Interviewer: The target is methyltransferase type 11 from Thermodesulfobium, possibly just one domain of it.

Target sequence: MHKDISQFIDVKRVLDEIIIKDDLRILDLGCGGGAISIPCAKMLTKGTIFAVDKNTEVLNIMLNRAKSENINNLIALNSSFEDLEFQEEYFDLVIMSSVYHELEDAPLILKRINRWLRSTGILSVIEWKKERKENFGPPAVVRVEEDLLLGTLIFSGFDLIHMEDLTPSIYHVILKKSDRISNSEQKF

Starting binder sequence: MKEYLRVIVFDLETGDETIKPYPLDDDDTDDDIAELRKKIQKREKKEYKKKGKDKIQVGFQQRNE

Predicted starting complex, target first:
Amino acid sequence: MHKDISQFIDVKRVLDEIIIKDDLRILDLGCGGGAISIPCAKMLTKGTIFAVDKNTEVLNIMLNRAKSENINNLIALNSSFEDLEFQEEYFDLVIMSSVYHELEDAPLILKRINRWLRSTGILSVIEWKKERKENFGPPAVVRVEEDLLLGTLIFSGFDLIHMEDLTPSIYHVILKKSDRISNSEQKF
Amino acid sequence: MKEYLRVIVFDLETGDETIKPYPLDDDDTDDDIAELRKKIQKREKKEYKKKGKDKIQVGFQQRNE
């Protein structure tokens, strides 16, 4: 039985908050069966979404959904995050839904994401709260403390825009890429 | 129109995109298509490496055209 984030949150409401134009280039890291990527592709009448997962079976699910719904602006990448590479300043928005807690070296991956984002780029992180209040989602032992997650994001070159609970167990963090730091201005 | 796998090779140094269609057989299963994607990705990386290009990404779309 396939369970995805759309069973627990209102995906459209989340996407309405972060997708403000129809011509964005978006990266969905850990896309699974397309719970985020499919609705994103539909909102991007002039844009493109890149959907990454290392699991070939979930990519089949997503690609079949995209085909059946005549979605032509979704590009699937079968890759681990460690092997993934893009040009600098390529994406307007990067989404990480339920995958942050799986990162072995979060600062390293986040600095790479920072480089891939345009200067006005947005990072959207959806994650499970450390304290488990429901009988679903990842085990509490693998979940990351909220303040540690936020602190690591800020350390890695992101500024907080907004943070909110989507459910009693799931929260959403929206961040922008920090302004470039010159050597003369790094003291600020 | 028959189903096909649209393969996109991204040259990360130049920004160039190369698109290659691969027609799918009517009796290809999901497992067959996943295996084909793996084979194509491996072959494209080897071919580009022979040209001295090791900074590429391979992307996929599945279409009915």

Designer: All the structures and binding outcomes here come from computed predictions, not from measurement.

Interviewer: With L12F, A34K and Q57R, does the binder attach better than the starting design, our baseline?

Designer: No, it is predicted to attach far less well. In the baseline, binder loop residue Leu12 rests against target Glu85 and Phe86, and Gln57, in the third strand, hydrogen-bonds to that glutamate's backbone. Helix residue Ala34 only grazes target Thr56 and Asn60. All the replacements are bigger, so crowding is plausible, but the candidate has no reliable placement to inspect.

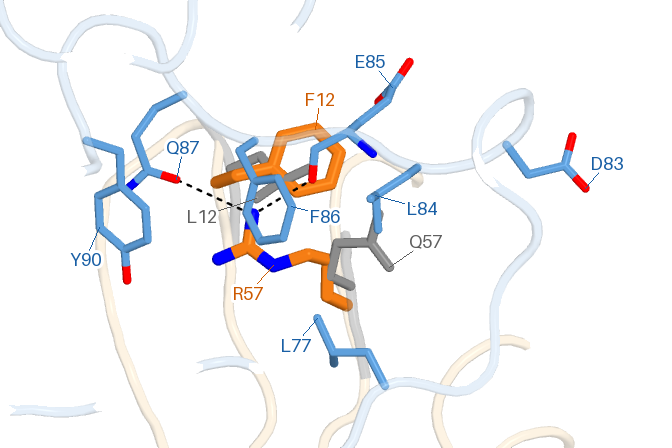
Q57R and L12F near target Glu85 and Phe86, with old side chains in gray, new ones in orange and target residues in blue. Dashes in these pictures mark polar contacts in a single prediction; some don't hold up in repeat predictions, and the text doesn't count them.

Interviewer: Does the candidate with I8K, D31A and Q62E hold on more tightly?

Designer: Seemingly not; its modelled grip loosens sharply. Lys8, in the binder's first strand, still touches target Ile75, but puts a charge where isoleucine offers a greasy partner. Ala31 gives up a faint contact with target Asn60, while Glu62 settles against target Lys67. Elsewhere, backbone hydrogen bonds involving target Asn60 and Leu74 disappear.

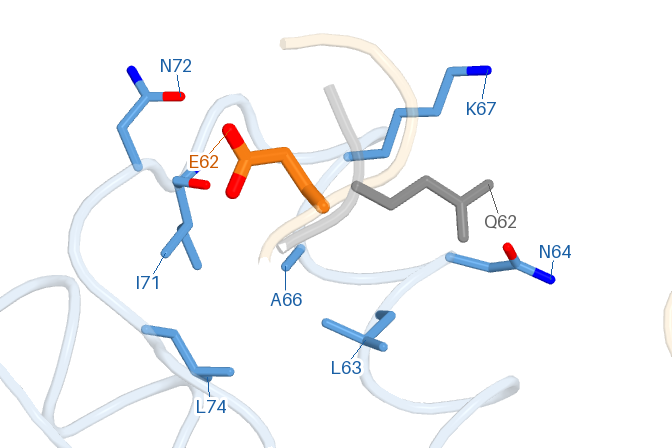
Q62E beside target Leu63, Asn64 and Lys67.

Interviewer: Is a binder with D30N, A34Q and F60A going to bind worse?

Designer: Yes, far worse by prediction, with no dependable pose. The baseline's helix residue Asp30 hydrogen-bonds to target Asn60 and Asn64, and its Phe60 pairs backbone to backbone with target Ala76. Alanine could make that bond too, but it favors strands less. Enlarging Ala34 may also contribute.

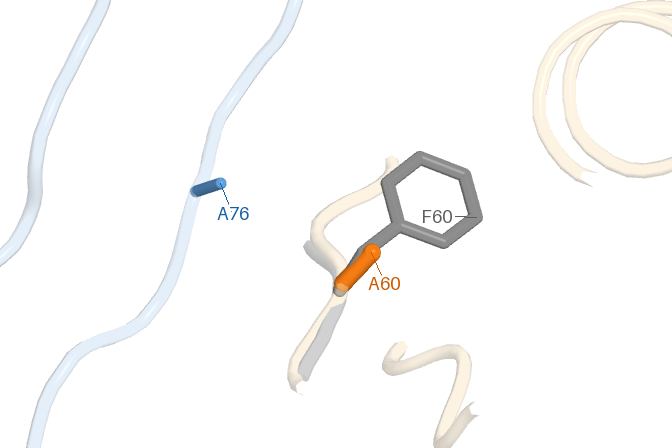
F60A opposite target Ala76.

Interviewer: Would D30S with G59Y disrupt binding?

Designer: Yes, the model suggests severe disruption and cannot place the binder confidently. Serine shortens the reach of binder position 30. Gly59, in the third strand, lies close to target Ile75, Ala76 and Leu77, where a tyrosine ring may not fit.

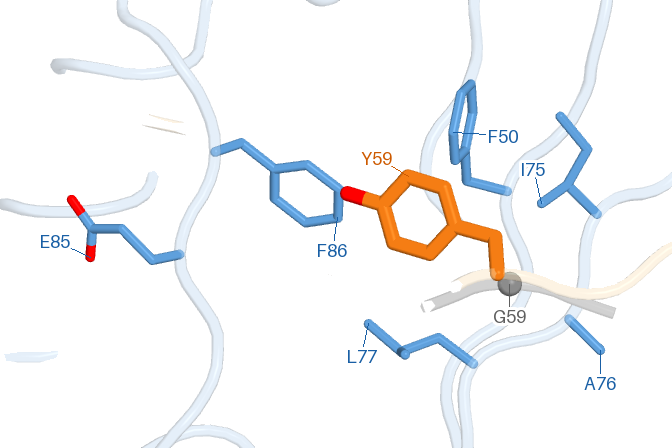
G59Y near target Ile75, Ala76 and Leu77.

Interviewer: Do G15L, A34N and G59M improve attachment?

Designer: No, predicted attachment is much weaker. Each new side chain finds a target partner: Leu15 in the second strand meets Gln87, Asn34 meets Asn60, and Met59 meets Phe50, Ile75 and Leu77. But the binder shifts, and its Phe10 comes away from target Phe50 and Ile75. Methionine may be displacing the ring from that hydrophobic patch.

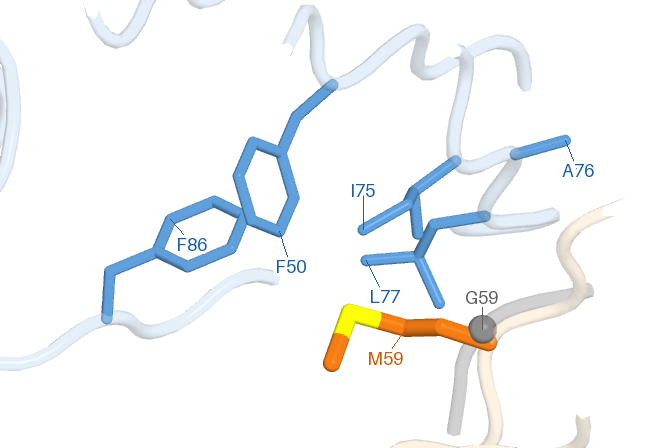
G59M against target Phe50, Ile75 and Leu77.

Interviewer: Is the grip tighter with L12V, F60S and Q61H?

Designer: Apparently not; the computed grip is far looser and the pose uncertain. Binder Gln61 normally lies on target Ile75 and hydrogen-bonds to the backbone of Asn72 and Leu74, which histidine may not reproduce. Ser60 could also weaken the pairing strand, while Val12 trims the loop's contact with target Phe86.

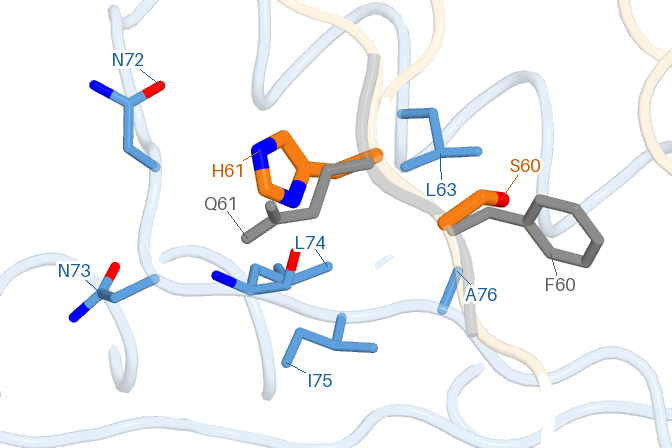
Q61H and F60S along target Asn72, Leu74, Ile75 and Ala76.

Interviewer: Will L12A with R63L bind worse?

Designer: No, it is predicted to bind better, and becomes the baseline. Binder Ala12 still touches target Glu85 and Phe86, and binder Lys55 now reaches Glu85 too, perhaps because there is more room. In the third strand, Leu63 stays against target Asn72, though without arginine's hydrogen bond to its backbone. Either change could account for the gain.

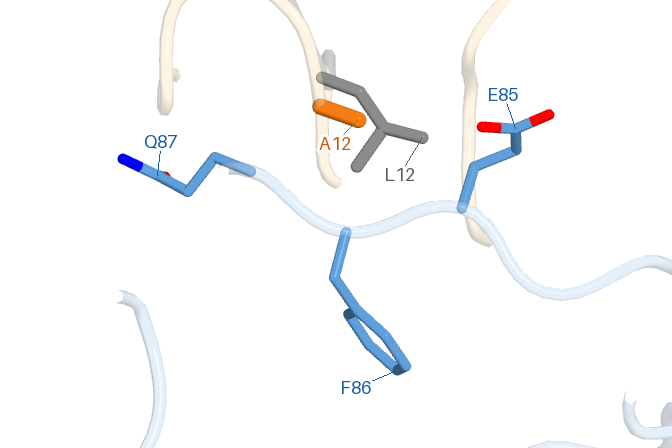
L12A beside target Glu85, Phe86 and Gln87.

Interviewer: Would D30A, A34E and F60L disturb binding?

Designer: Yes, badly, according to the prediction. Binder Ala30 lacks the aspartate's hydrogen bonds to target Asn60 and Asn64. Glu34 makes new ones to target Thr56 and Asn60, and Leu60 keeps the backbone pairing with target Ala76, but that apparently does not compensate.

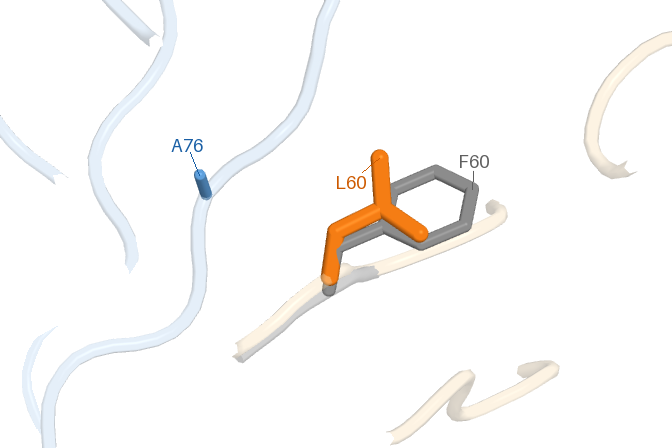
F60L opposite target Ala76.

Interviewer: After E3S, D54N and K55R, does the binder attach better?

Designer: Yes, it is expected to, and this candidate takes over as baseline. In the binder's loop, Arg55 goes beyond lysine's simple contact, forming a salt bridge with target Glu85 and a hydrogen bond to the Phe86 backbone. Asn54 removes a negative charge near that glutamate. Ser3 gives up a salt bridge with target Lys67, but binder Gln62 now hydrogen-bonds to target Asn64, and binder Asn64 to target Asn70 and the Lys67 backbone. The credit cannot be divided among the changes.

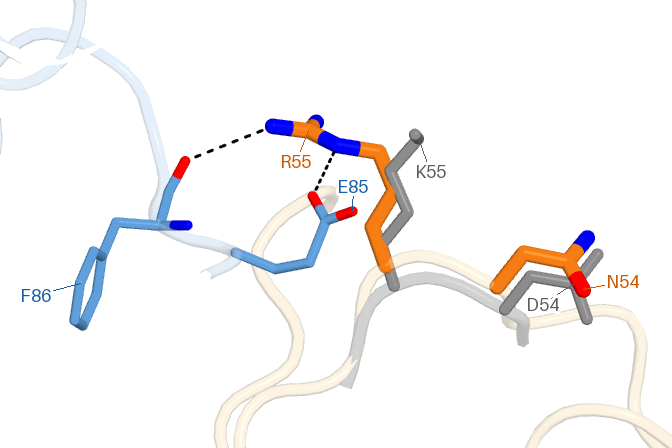
K55R and D54N near target Glu85 and Phe86.

Interviewer: Does the I56V and L63G candidate hold on more firmly?

Designer: Seemingly not; its predicted hold weakens. Binder Val56 loses a glancing contact with target Glu85, and Gly63 has no side chain to lay against target Asn72. The neighboring hydrogen bonds to target Asn64 and the Lys67 backbone go too, possibly because glycine slackens the strand's end.

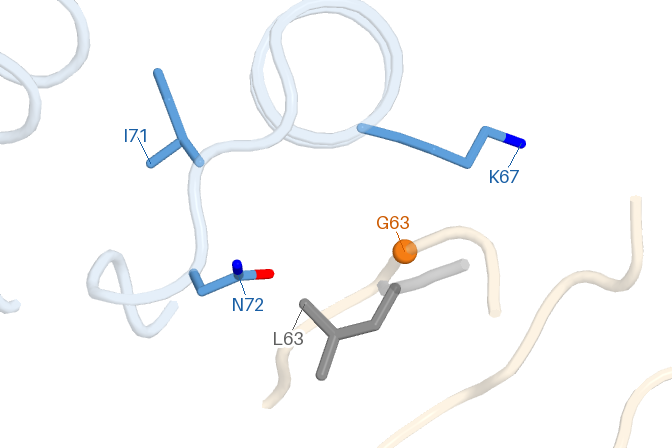
L63G near target Lys67, Ile71 and Asn72.

Interviewer: Is Q41L with L63R going to bind worse?

Designer: Yes, worse in the model. Leucine at binder helix position 41 cannot make glutamine's hydrogen bond to the target Asn78 backbone. Arg63 regains its bond to the target Asn72 backbone, yet the binder's Gln62 and Asn64 lose theirs to target Asn64 and Lys67.

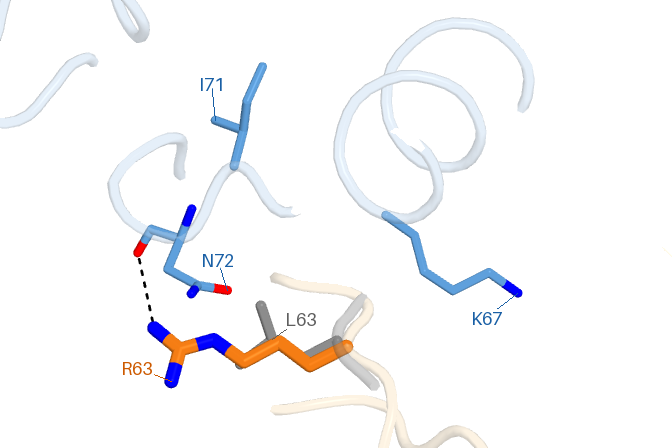
L63R near target Lys67, Ile71 and Asn72.

Interviewer: Would N54P, Q57E and V58K disrupt binding?

Designer: Yes, the predicted loss is large, and no convincing pose emerges. In the baseline, binder Gln57 lies on target Leu77 and Phe86 and hydrogen-bonds to the Glu85 backbone. Glutamate cannot donate such a bond and brings a like charge. Pro54 may constrain the loop, and Lys58 replaces a strand-favoring valine near target Ala76 and Leu77.

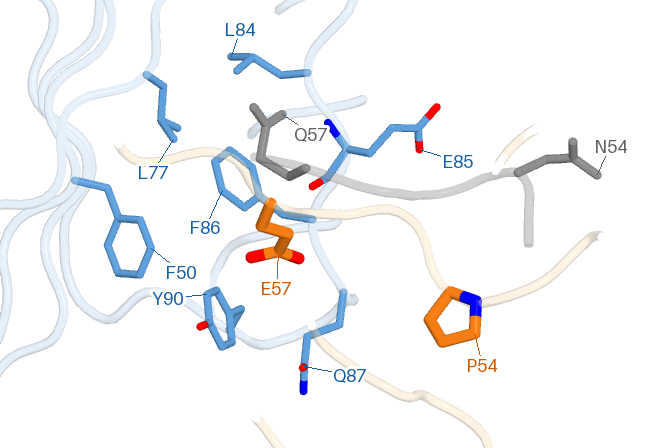
Q57E and N54P near target Leu77, Glu85 and Phe86, with the candidate overlaid on the baseline's pose.

Interviewer: Do R37L, Q62P and N64E make it attach better?

Designer: No, computed attachment drops. In the binder's helix, Arg37 hydrogen-bonds to target Asn60 and leans on Leu63, whereas leucine only rests on Thr56. Pro62 touches target Leu63, Ala66 and Lys67 but loses the bond to Asn64, and Glu64 finds no lasting partner. Binder Asp31 also ends up near target Glu57, where the charges probably repel.

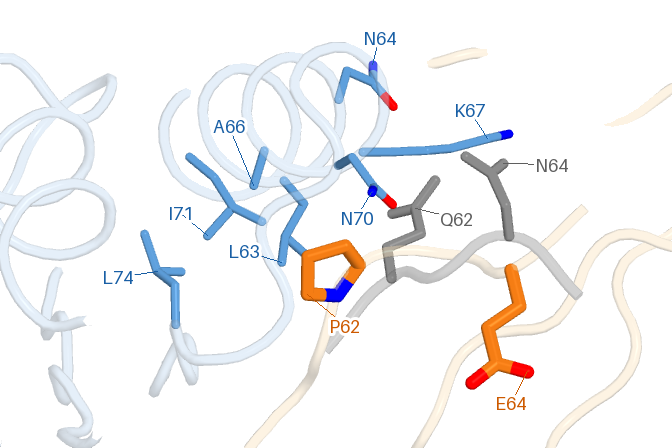
Q62P and N64E near target Leu63, Asn64, Lys67 and Asn70.

Interviewer: Do K38E, Q57L and F60T tighten the hold?

Designer: It seems not; the modelled hold is much weaker. Binder Leu57 sits against target Leu84, Glu85 and Phe86, but without the hydrogen bond to the Glu85 backbone. Thr60 still pairs with target Ala76, and helix position 38 makes no lasting contact with either charge. These contacts only partly explain so large a drop.

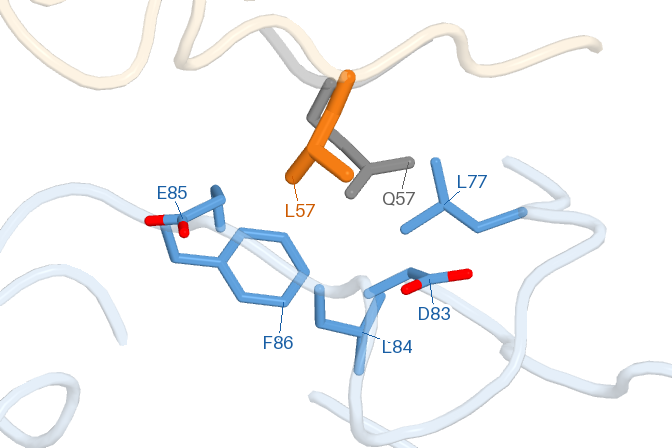
Q57L against target Leu84, Glu85 and Phe86.

Interviewer: Will D30N, R37L and R55I bind worse?

Designer: Yes, that is the prediction. Binder Asn30 keeps hydrogen bonds to target Asn60 and Asn64, so the arginines are the likelier cause. Leu37 again trades the bond to target Asn60 for contact with Thr56, and binder Asp31 again approaches target Glu57. Ile55 touches target Glu85 but offers neither the salt bridge nor the bond to Phe86.

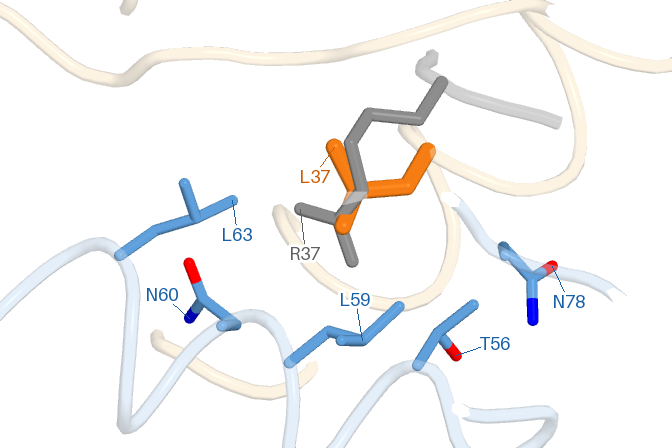
R37L near target Thr56, Asn60 and Leu63.

Interviewer: Would I56R with G59Y upset binding?

Designer: Yes, predicted binding falls steeply, with no trustworthy placement. Binder Ile56 only brushes target Glu85, so arginine there could in principle pair with the acid. But Tyr59 again puts bulk where glycine seems to leave little spare room.

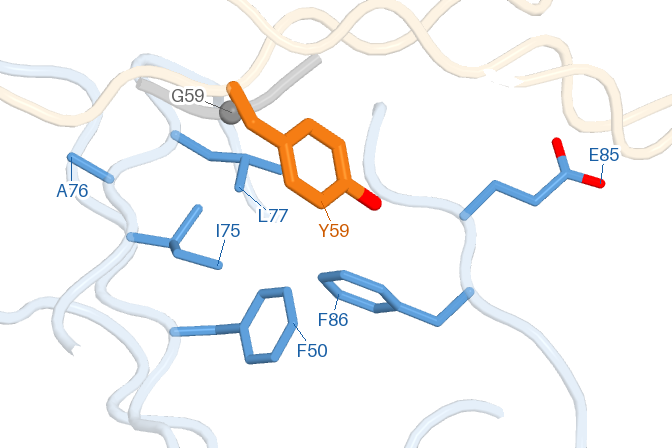
G59Y near target Phe50, Ile75, Ala76 and Leu77.

Interviewer: With E17I, R55K and G59L, is attachment better?

Designer: No, it is expected to be far poorer, and the pose is unresolved. Binder Glu17, in the second strand, hardly meets target Tyr90, and Lys55 undoes the arginine that engages target Glu85 and Phe86. Leu59 fits a pattern: each candidate enlarging that glycine fares much worse, though always alongside other changes.

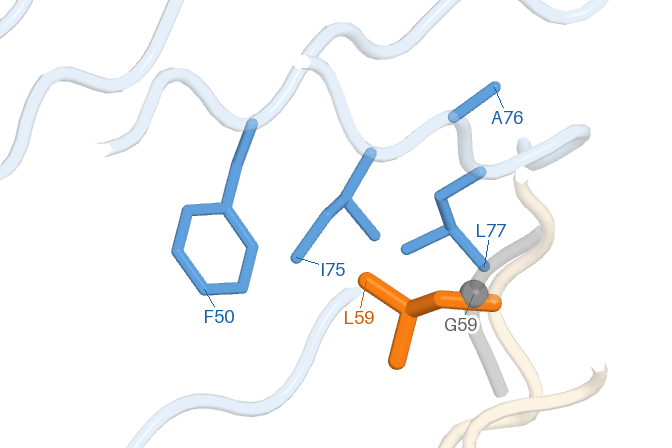
G59L near target Phe50, Ile75, Ala76 and Leu77.

Interviewer: Does the F10D and G15Q candidate grip more tightly?

Designer: Seemingly not; the predicted grip slackens greatly, leaving no firm pose. Binder Phe10 covers target Phe50 and Ile75 from the first strand, and a charged aspartate is a poor match for that oily surface. Gln15 adds bulk where glycine skims target Gln87.

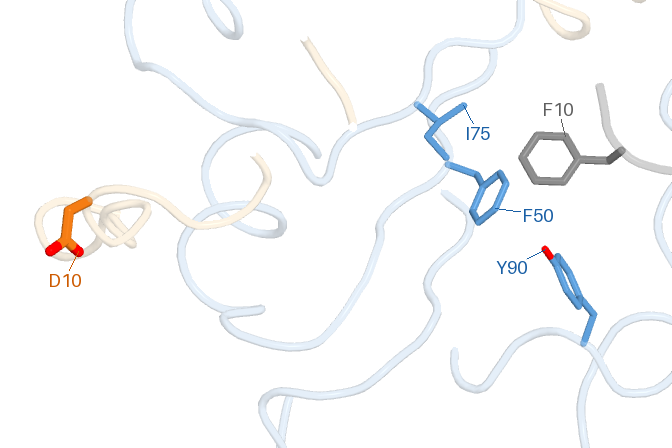
F10D near target Phe50, Ile75 and Tyr90, with the candidate overlaid on the baseline's pose.

Interviewer: Which design comes out best overall?

Designer: The one carrying L12A and R63L, then E3S, D54N and K55R. It is predicted to bind far better than the starting design, with a confidently modelled interface.

Final binder sequence: MKSYLRVIVFDAETGDETIKPYPLDDDDTDDDIAELRKKIQKREKKEYKKKGKNRIQVGFQQLNE

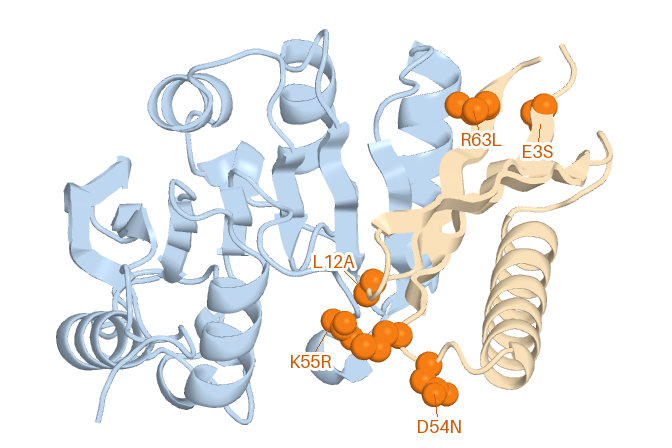
The whole final complex, with the target in pale blue, the binder in pale orange and side chains that differ from the start as orange spheres.

Interviewer: So what does this target want from a binder?

Designer: Since the changes come in groups, lessons about single positions are inferences. The predictions favor a binder strand paired with target Ala76, with phenylalanine at 60, glycine at 59, and hydrophobic Ile8 and Phe10 covering the target's Phe50 and Ile75 patch. Around target Glu85 and Phe86, they favor a small Ala12, a neutral Asn54, a positive Arg55 and a hydrogen-bonding Gln57.

Elsewhere they mostly favor polar side chains. The binder's Asp30, Arg37 and Gln62 engage the target helix at Asn60 and Asn64, and its Gln41 reaches target Asn78. Its Gln61, Leu63 and Asn64 hold the target's stretch from Lys67 to Ile75.

They weigh against bulk at binder positions 34 and 59, charge on the hydrophobic patch, acids near target Glu85, and swapping hydrogen-bonding side chains at 37, 41, 55 or 57 for greasy ones.